Sequence edits to a nanobody against a DNA-binding protein

The target was a DNA-binding protein, possibly a single domain of it: MNNVKSYSPREQDYIRRVAGKVPADVMAAALGRTRNSLVNWANRHGISLRVPYGILKKHWPEYAEKMTKGGRNGAKER

Starting nanobody (both chains numbered sequentially, with no antibody scheme): EVQLVESGGGLVQPGGSLRLSCAASGFPLSLRFMSWVRQAPGKGLEWIGRISPMGDTAYNPSLKSLVTISRDNSKNTLYLQMNSLRAEDTATYYCARVYVLSISTLNNIGAMKYWGQGTTVTVSS

Structure prediction before any mutation:
């Protein structure tokens, strides 16, 4: 299993606790894993990693500003 | 409102130990990467170490044997235990909240926002 790292119970508990509250890049950094590994695991387990824009803007403004600068439309600060 | 308040500094003899505290308010410590940073008189900022949201720690290799970072989530408080203190450890010690822009910048002083006012440690005989 050298090419596939299983997620430990500790790692799985973390993901379930913070999904939707913490940006995926921060979660991946905390786990020491790639974003793709995290996304694939979450998809297989039916867990959404999406953080609503209101939470991003309030608690993670650097991440919200990046998305806004990227030209994304829809639910803006107004 | 986000606040970080360091405490526990003071005068300590060489070889002594000291535990610094950082009380956080306005956000849960358990969701953030947090760091300790210090500044010796007349010197630049030096990163000491960090704790991840999962509780995993990483340290500046030059300080790793002297320091331990821990956290008490029920008190929303971060700690820095320092042992075998030397005169060169005289500094103002800060806790800071880390913005994770990428994994490669976790230790970067420039990625650290929301700083405390600092607590001063003086190591002198």

Nothing here was measured: the structures were predicted, and every binding outcome was inferred from them.

1. The first trial made G110S in the binder's CDR3, where the glycine had no lasting contact with the target. Predicted affinity was higher than for the starting design, and the variant became the running best. S110 made no lasting contact either, so the contacts did not explain the gain. Serine is less flexible than glycine and may have helped settle the loop.

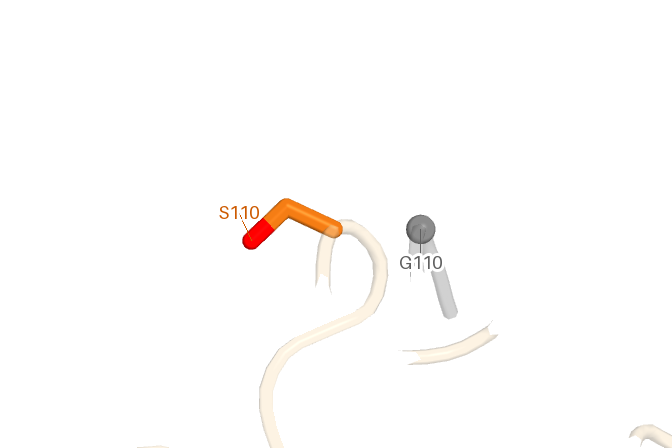
G110S, with no target residue near enough to draw; close-ups show the old side chain in gray, the new one in orange and any target residues in blue. These views use one predicted model apiece and draw its polar contacts as dashes; a bond that most other predictions lack is treated as absent in the text.

2. V98A+Y99S shortened neighboring CDR3 side chains. V98 had only grazed target Y63, while Y99 lay against target E62 and Y63. The pair came out far behind in the prediction and was dropped. A98 had no stable contact and S99 merely brushed E62. Binder L101 picked up Y63, but binder F33 lost target V26. Removing the aromatic ring was the likely cost, though V98 could also have supported the loop.

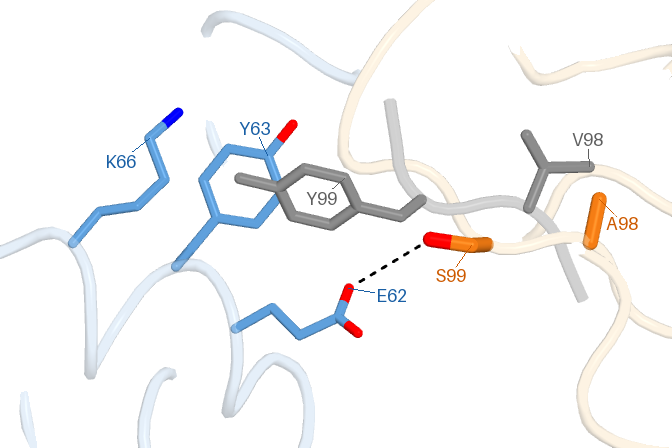
V98A+Y99S, shown with target E62, Y63 and K66.

3. Next came M54L+L101D. In CDR2, M54 had rested against target R10, E11, Y14, A30 and L31, with a backbone hydrogen bond to R10. L101 in CDR3 had no persistent partner in the running best. The edits were predicted to stabilize the complex, and both were carried forward. L54 kept only target Y14, A30 and L31, and binder D56 lost its salt bridge to R10, but D101 formed one with target K66. That new charge pair plausibly outweighed the losses, although neither edit was tested alone.

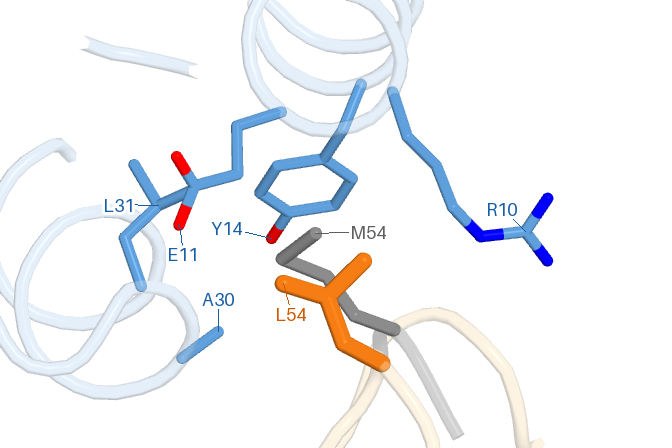
M54L among target R10, E11, Y14, A30 and L31.

4. P53M+V100K replaced a CDR2 proline that sat on target A30 and a CDR3 valine that met target V26 and hydrogen-bonded through its backbone to target Y63. Predicted affinity was much lower, so the running best stood. The variant could not be placed reliably on the target, leaving no new contacts to interpret. Longer side chains may have crowded these sites, and lysine would have brought a charge to a nonpolar contact.

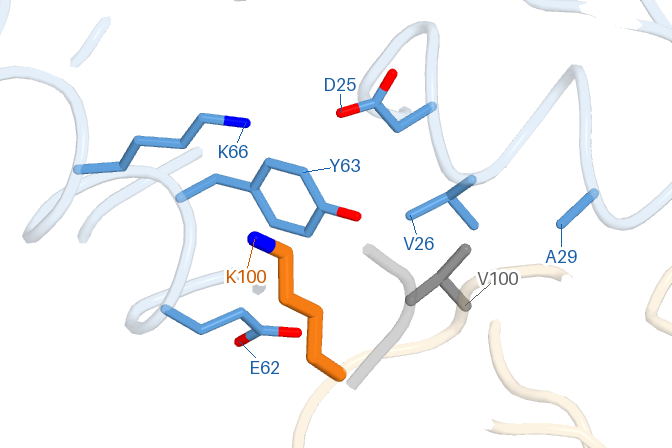
V100K with target D25, V26, A29, E62, Y63 and K66.

5. D56L changed a CDR2 aspartate that, at this stage, only skimmed target A30. The variant came out behind in the prediction and was not kept. L56 found no steady partner, and so small a change in contacts explained little. Aspartate had paired with target R10 in the starting design, so its negative charge may still have been useful nearby.

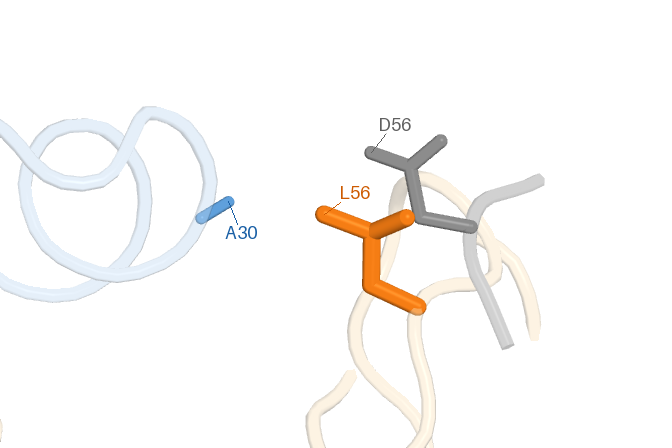
D56L beside target A30.

6. With P53A+V100N, the binder exchanged the proline on target A30 and the valine that engaged target V26 and Y63. The pair was predicted to destabilize the complex greatly and was discarded. A53 touched target Y14 instead, while N100 left V26 to lie against target E62 and Y63, hydrogen-bonding to the latter. Binder L54 reached target E11 and binder D56 regained target R10, but the binder's Y99 lost Y63 and its D101 lost target K66. The new contacts apparently could not replace the original CDR3 arrangement, though either edit could have been responsible.

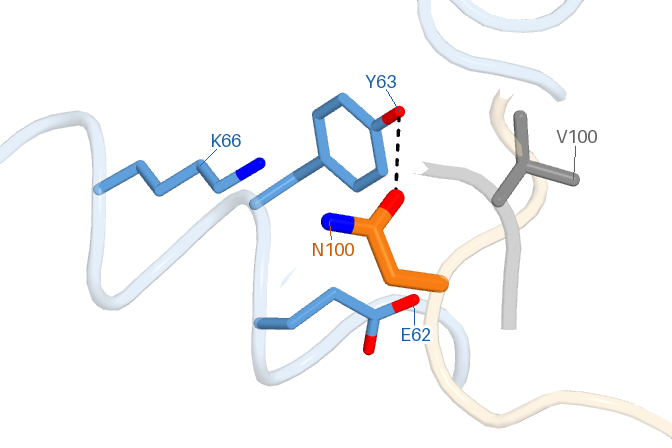
V100N near target E62, Y63 and K66, with the old binder laid onto the new pose.

7. L31I+Y99L paired edits in CDR1 and CDR3. Binder L31 had lightly touched target V18, V22, V26 and W60, while Y99 lay against target E62 and Y63 and hydrogen-bonded to target K66. Predicted affinity was far lower, and neither edit was retained. I31 settled against W60. L99 still met E62 and Y63 but lacked the bond to K66. This suggested that nonpolar bulk could not stand in for tyrosine's ring and hydroxyl, although the different branching of isoleucine may also have mattered.

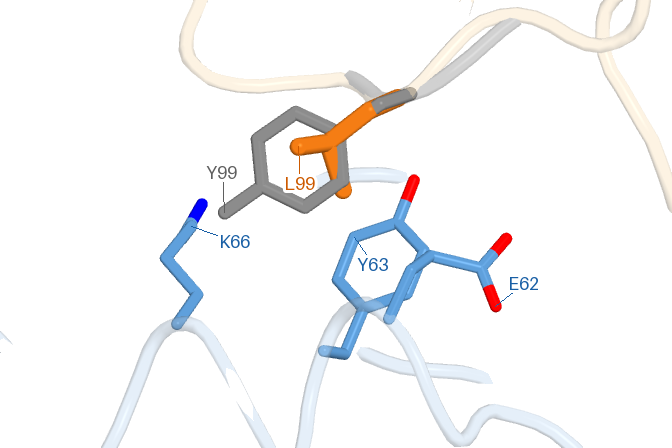
Y99L alongside target E62, Y63 and K66.

8. This trial combined R32A+L54I. R32 in CDR1 had hydrogen-bonded to the backbone of target H59, leaned on target W60 and formed a salt bridge with target E62. L54 had covered target Y14, A30 and L31. In the prediction the variant came out far behind, leaving the running best unchanged. A32 kept only W60, and I54 lost target L31. Binder V2, R97 and V100 gained contacts with target P61, H59 and D25, respectively, while binder D101 and I103 lost target K66 and A29. Stripping the polar contacts from position 32 and reshaping position 54 could both have hurt.

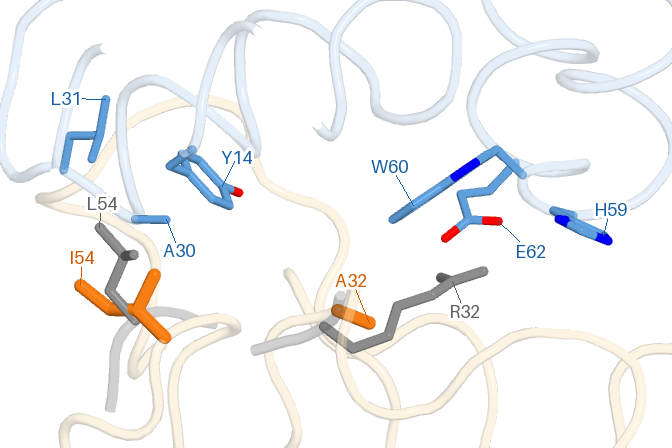
R32A+L54I with target Y14, A30, L31, H59, W60 and E62.

9. R32L+L54W edited the same residues, the arginine that engaged target H59, W60 and E62 and the leucine on target Y14, A30 and L31. These edits were predicted to destabilize the complex severely and were set aside. No trustworthy binding pose emerged. A leucine side chain cannot reproduce arginine's hydrogen bonding, and tryptophan may have been too large for position 54, but the two effects could not be separated.

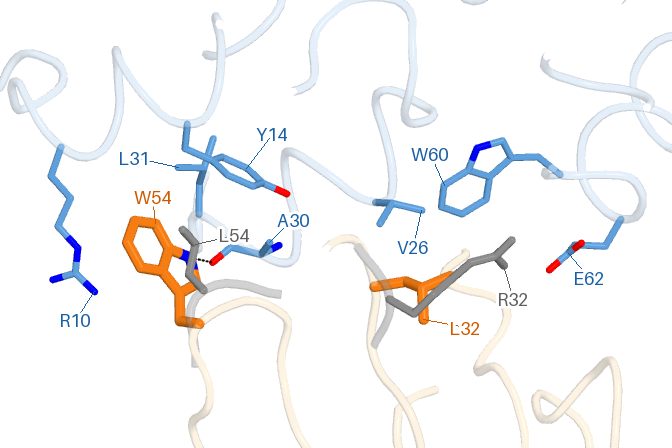
R32L+L54W with target R10, Y14, V26, A30, L31, W60 and E62.

10. P53W was a single edit to the CDR2 proline resting on target A30. Predicted affinity was much lower, and proline stayed. The model gave no dependable placement for the variant, but here the loss belonged to position 53 alone. The indole probably did not fit so close to the target helix, and the loop may also have needed proline's backbone constraint.

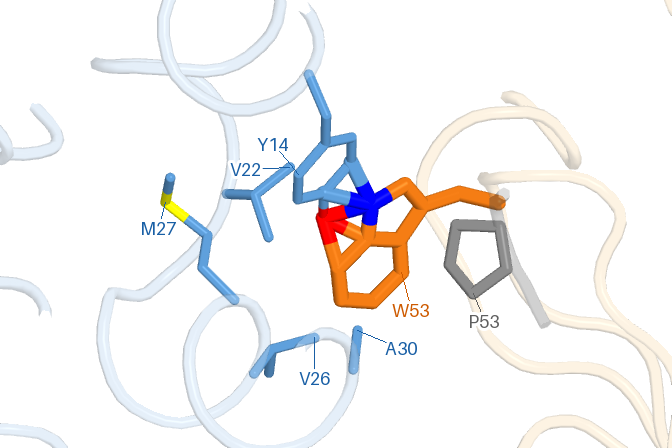
P53W amid target Y14, V22, V26, M27 and A30.

11. Both edits in P28D+R32Y fell in CDR1. P28 had no sustained target contact, whereas R32 engaged the target's H59 backbone, W60 and E62. The pair came out ahead in the prediction and became the running best. Y32 preserved the H59 hydrogen bond and the W60 contact without the E62 salt bridge, and D28 found no partner. Binder P53 added target Y14 and binder D56 recovered its salt bridge to target R10, while binder I103 lost target A29. An aromatic hydrogen-bond donor plausibly suited the site beside W60, though an indirect contribution from D28 remained possible.

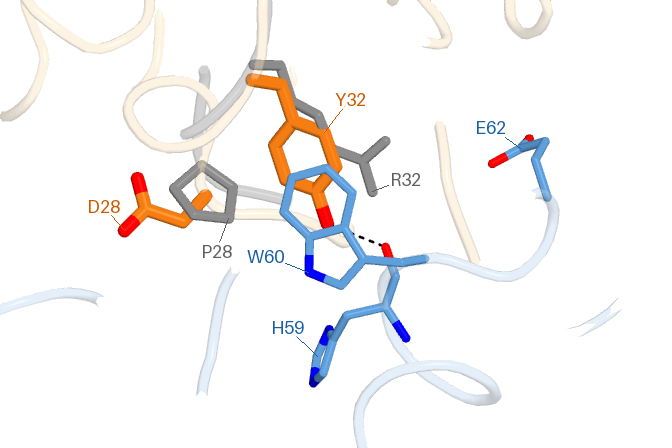
P28D+R32Y, shown with target H59, W60 and E62.

12. F33D replaced the CDR1 phenylalanine that lay across target V26, A29 and A30. The edit was predicted to destabilize the complex strongly and was rejected. D33 held no steady contact, and binder Y32 lost its hydrogen bond to target H59. Binder L31 gained target V18 and K21, and binder L54 gained target E11, without making up the difference. Most likely a short, charged side chain could not cover this nonpolar helix face as the ring had.

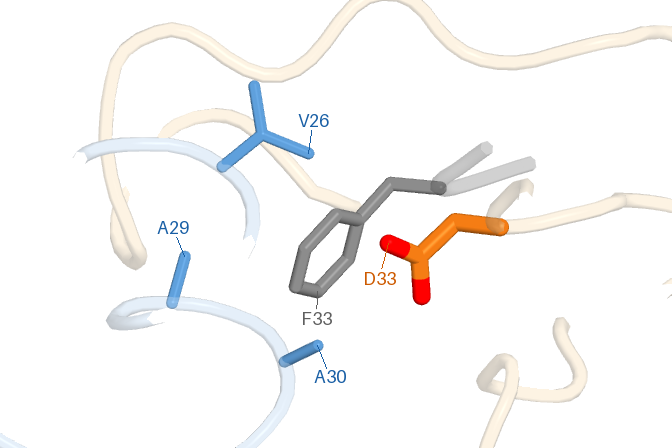
F33D facing target V26, A29 and A30.

13. Y99N altered only the CDR3 tyrosine that contacted target E62 and Y63 and hydrogen-bonded to target K66. Predicted affinity was lower, so the running best kept its tyrosine. N99 retained just the E62 contact. Together with the earlier serine and leucine variants, this suggested that the site favored both a broad ring against Y63 and a polar tip able to reach K66.

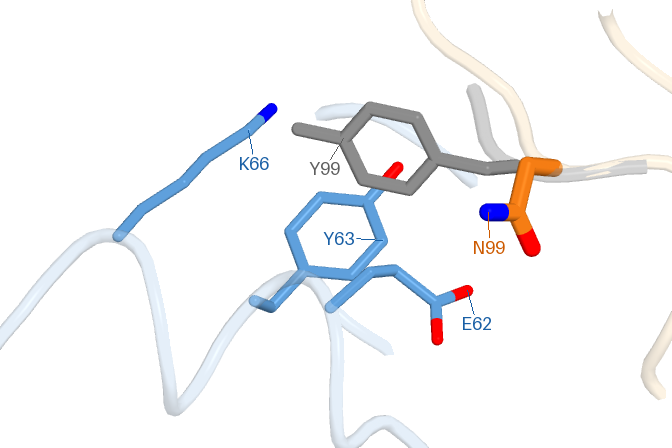
Y99N next to target E62, Y63 and K66.

14. L54M+K113A restored the original methionine in CDR2 and trimmed a CDR3 lysine. By now L54 touched target R10, Y14, A30 and L31, with a backbone hydrogen bond to R10, and K113 rested against target E62. The variant came out behind in the prediction and was not adopted. M54 kept all of leucine's contacts and added target E11, while A113 scarcely reached E62. Losing a positive charge beside that glutamate was a plausible cause, but a preference for leucine at 54 would also fit this trial and trial 3.

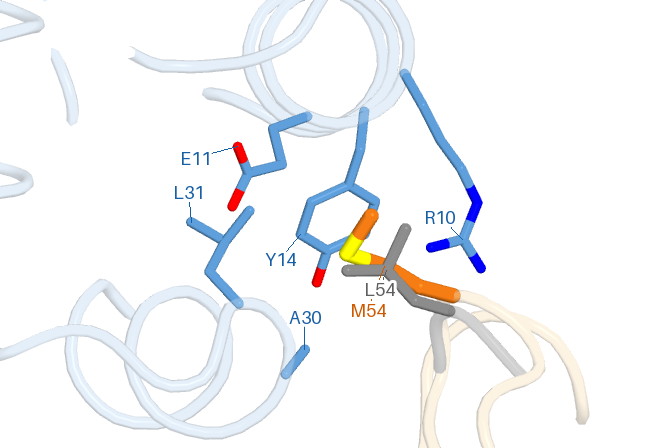
L54M among target R10, E11, Y14, A30 and L31.

15. V100S changed the CDR3 valine that sat against target V26 and made a backbone hydrogen bond to target Y63. Predicted affinity was far lower, and valine was retained. The binder shifted, leaving S100 in only glancing contact with target V26 and W60. Binder S30 and P53 hydrogen-bonded to target R17 and binder L31 met target V18, but binder Y32, F33 and Y99 lost their interactions with target H59, V26 and Y63, respectively. Valine's compact nonpolar side chain seemed to hold the interface in register, consistent with the lysine and asparagine variants.

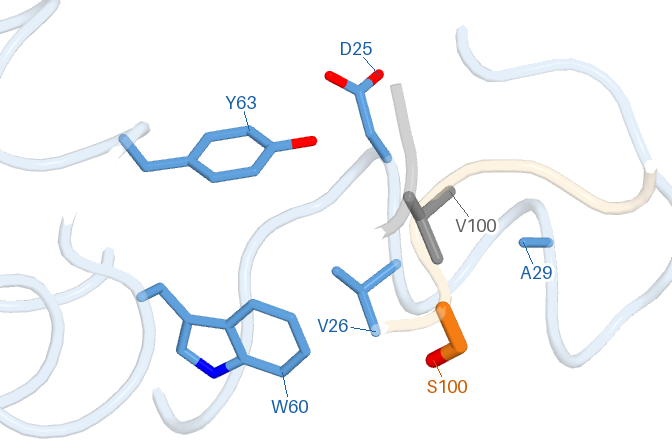
V100S with target D25, V26, A29, W60 and Y63.

16. P53K+D101S replaced the CDR2 proline on target Y14 and A30 and the CDR3 aspartate paired with target K66. The variant came out far behind in the prediction, and the running best was unchanged. Its pose was too uncertain for contacts to be assigned. Serine could not form the salt bridge, and lysine may have disturbed a site where every variant lacking proline had fared poorly.

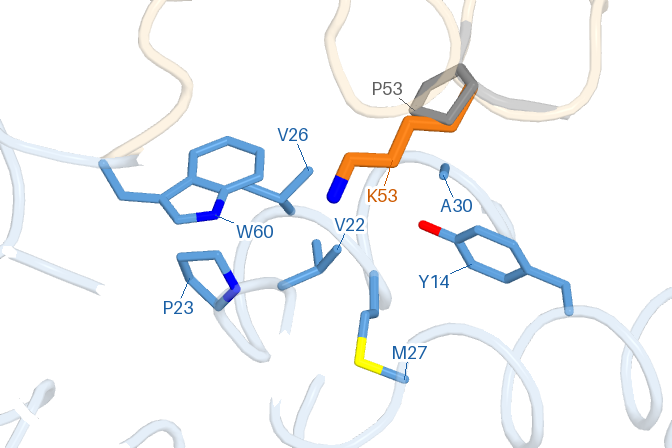
P53K near target Y14, V22, P23, V26, M27, A30 and W60, with the variant laid onto the earlier design's pose.

The overall best was the design from trial 11, carrying P28D+R32Y+M54L+L101D+G110S. Its predicted affinity was far higher than that of the starting nanobody, and its interface was modelled with confidence.

Final sequence: EVQLVESGGGLVQPGGSLRLSCAASGFDLSLYFMSWVRQAPGKGLEWIGRISPLGDTAYNPSLKSLVTISRDNSKNTLYLQMNSLRAEDTATYYCARVYVDSISTLNNISAMKYWGQGTTVTVSS

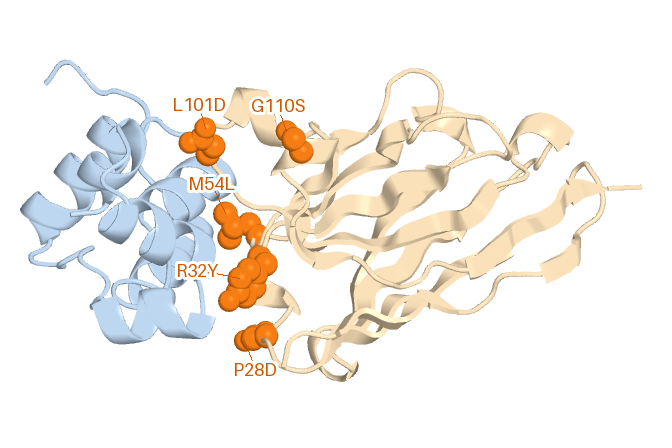
The whole final complex, with the target in pale blue, the binder in pale orange and the side chains that differ from the start as orange spheres.

Against this target, the predictions favored close nonpolar packing on the patch formed by its Y14, V26, A29, A30 and L31. On the binder, that meant an aromatic ring at 33, proline at 53, a medium aliphatic side chain such as leucine at 54, and valine at 100. Single edits supported F33, P53 and V100 most directly. Along the target's stretch from H59 to K66, they favored side chains that could both pack and hydrogen-bond, namely binder Y32 and Y99. Complementary charges completed the interface, with binder D56 at target R10, binder D101 at target K66 and binder K113 beside target E62. The evidence for positions 32, 54, 101 and 113 came only from paired edits, and the benefit of S110 appeared to be indirect. The changes to avoid, according to the predictions, were replacing the proline at 53, especially with something bulky, putting a charge at 33 or a polar side chain at 100, shrinking the tyrosine at 99, and removing charges that faced an opposite charge on the target.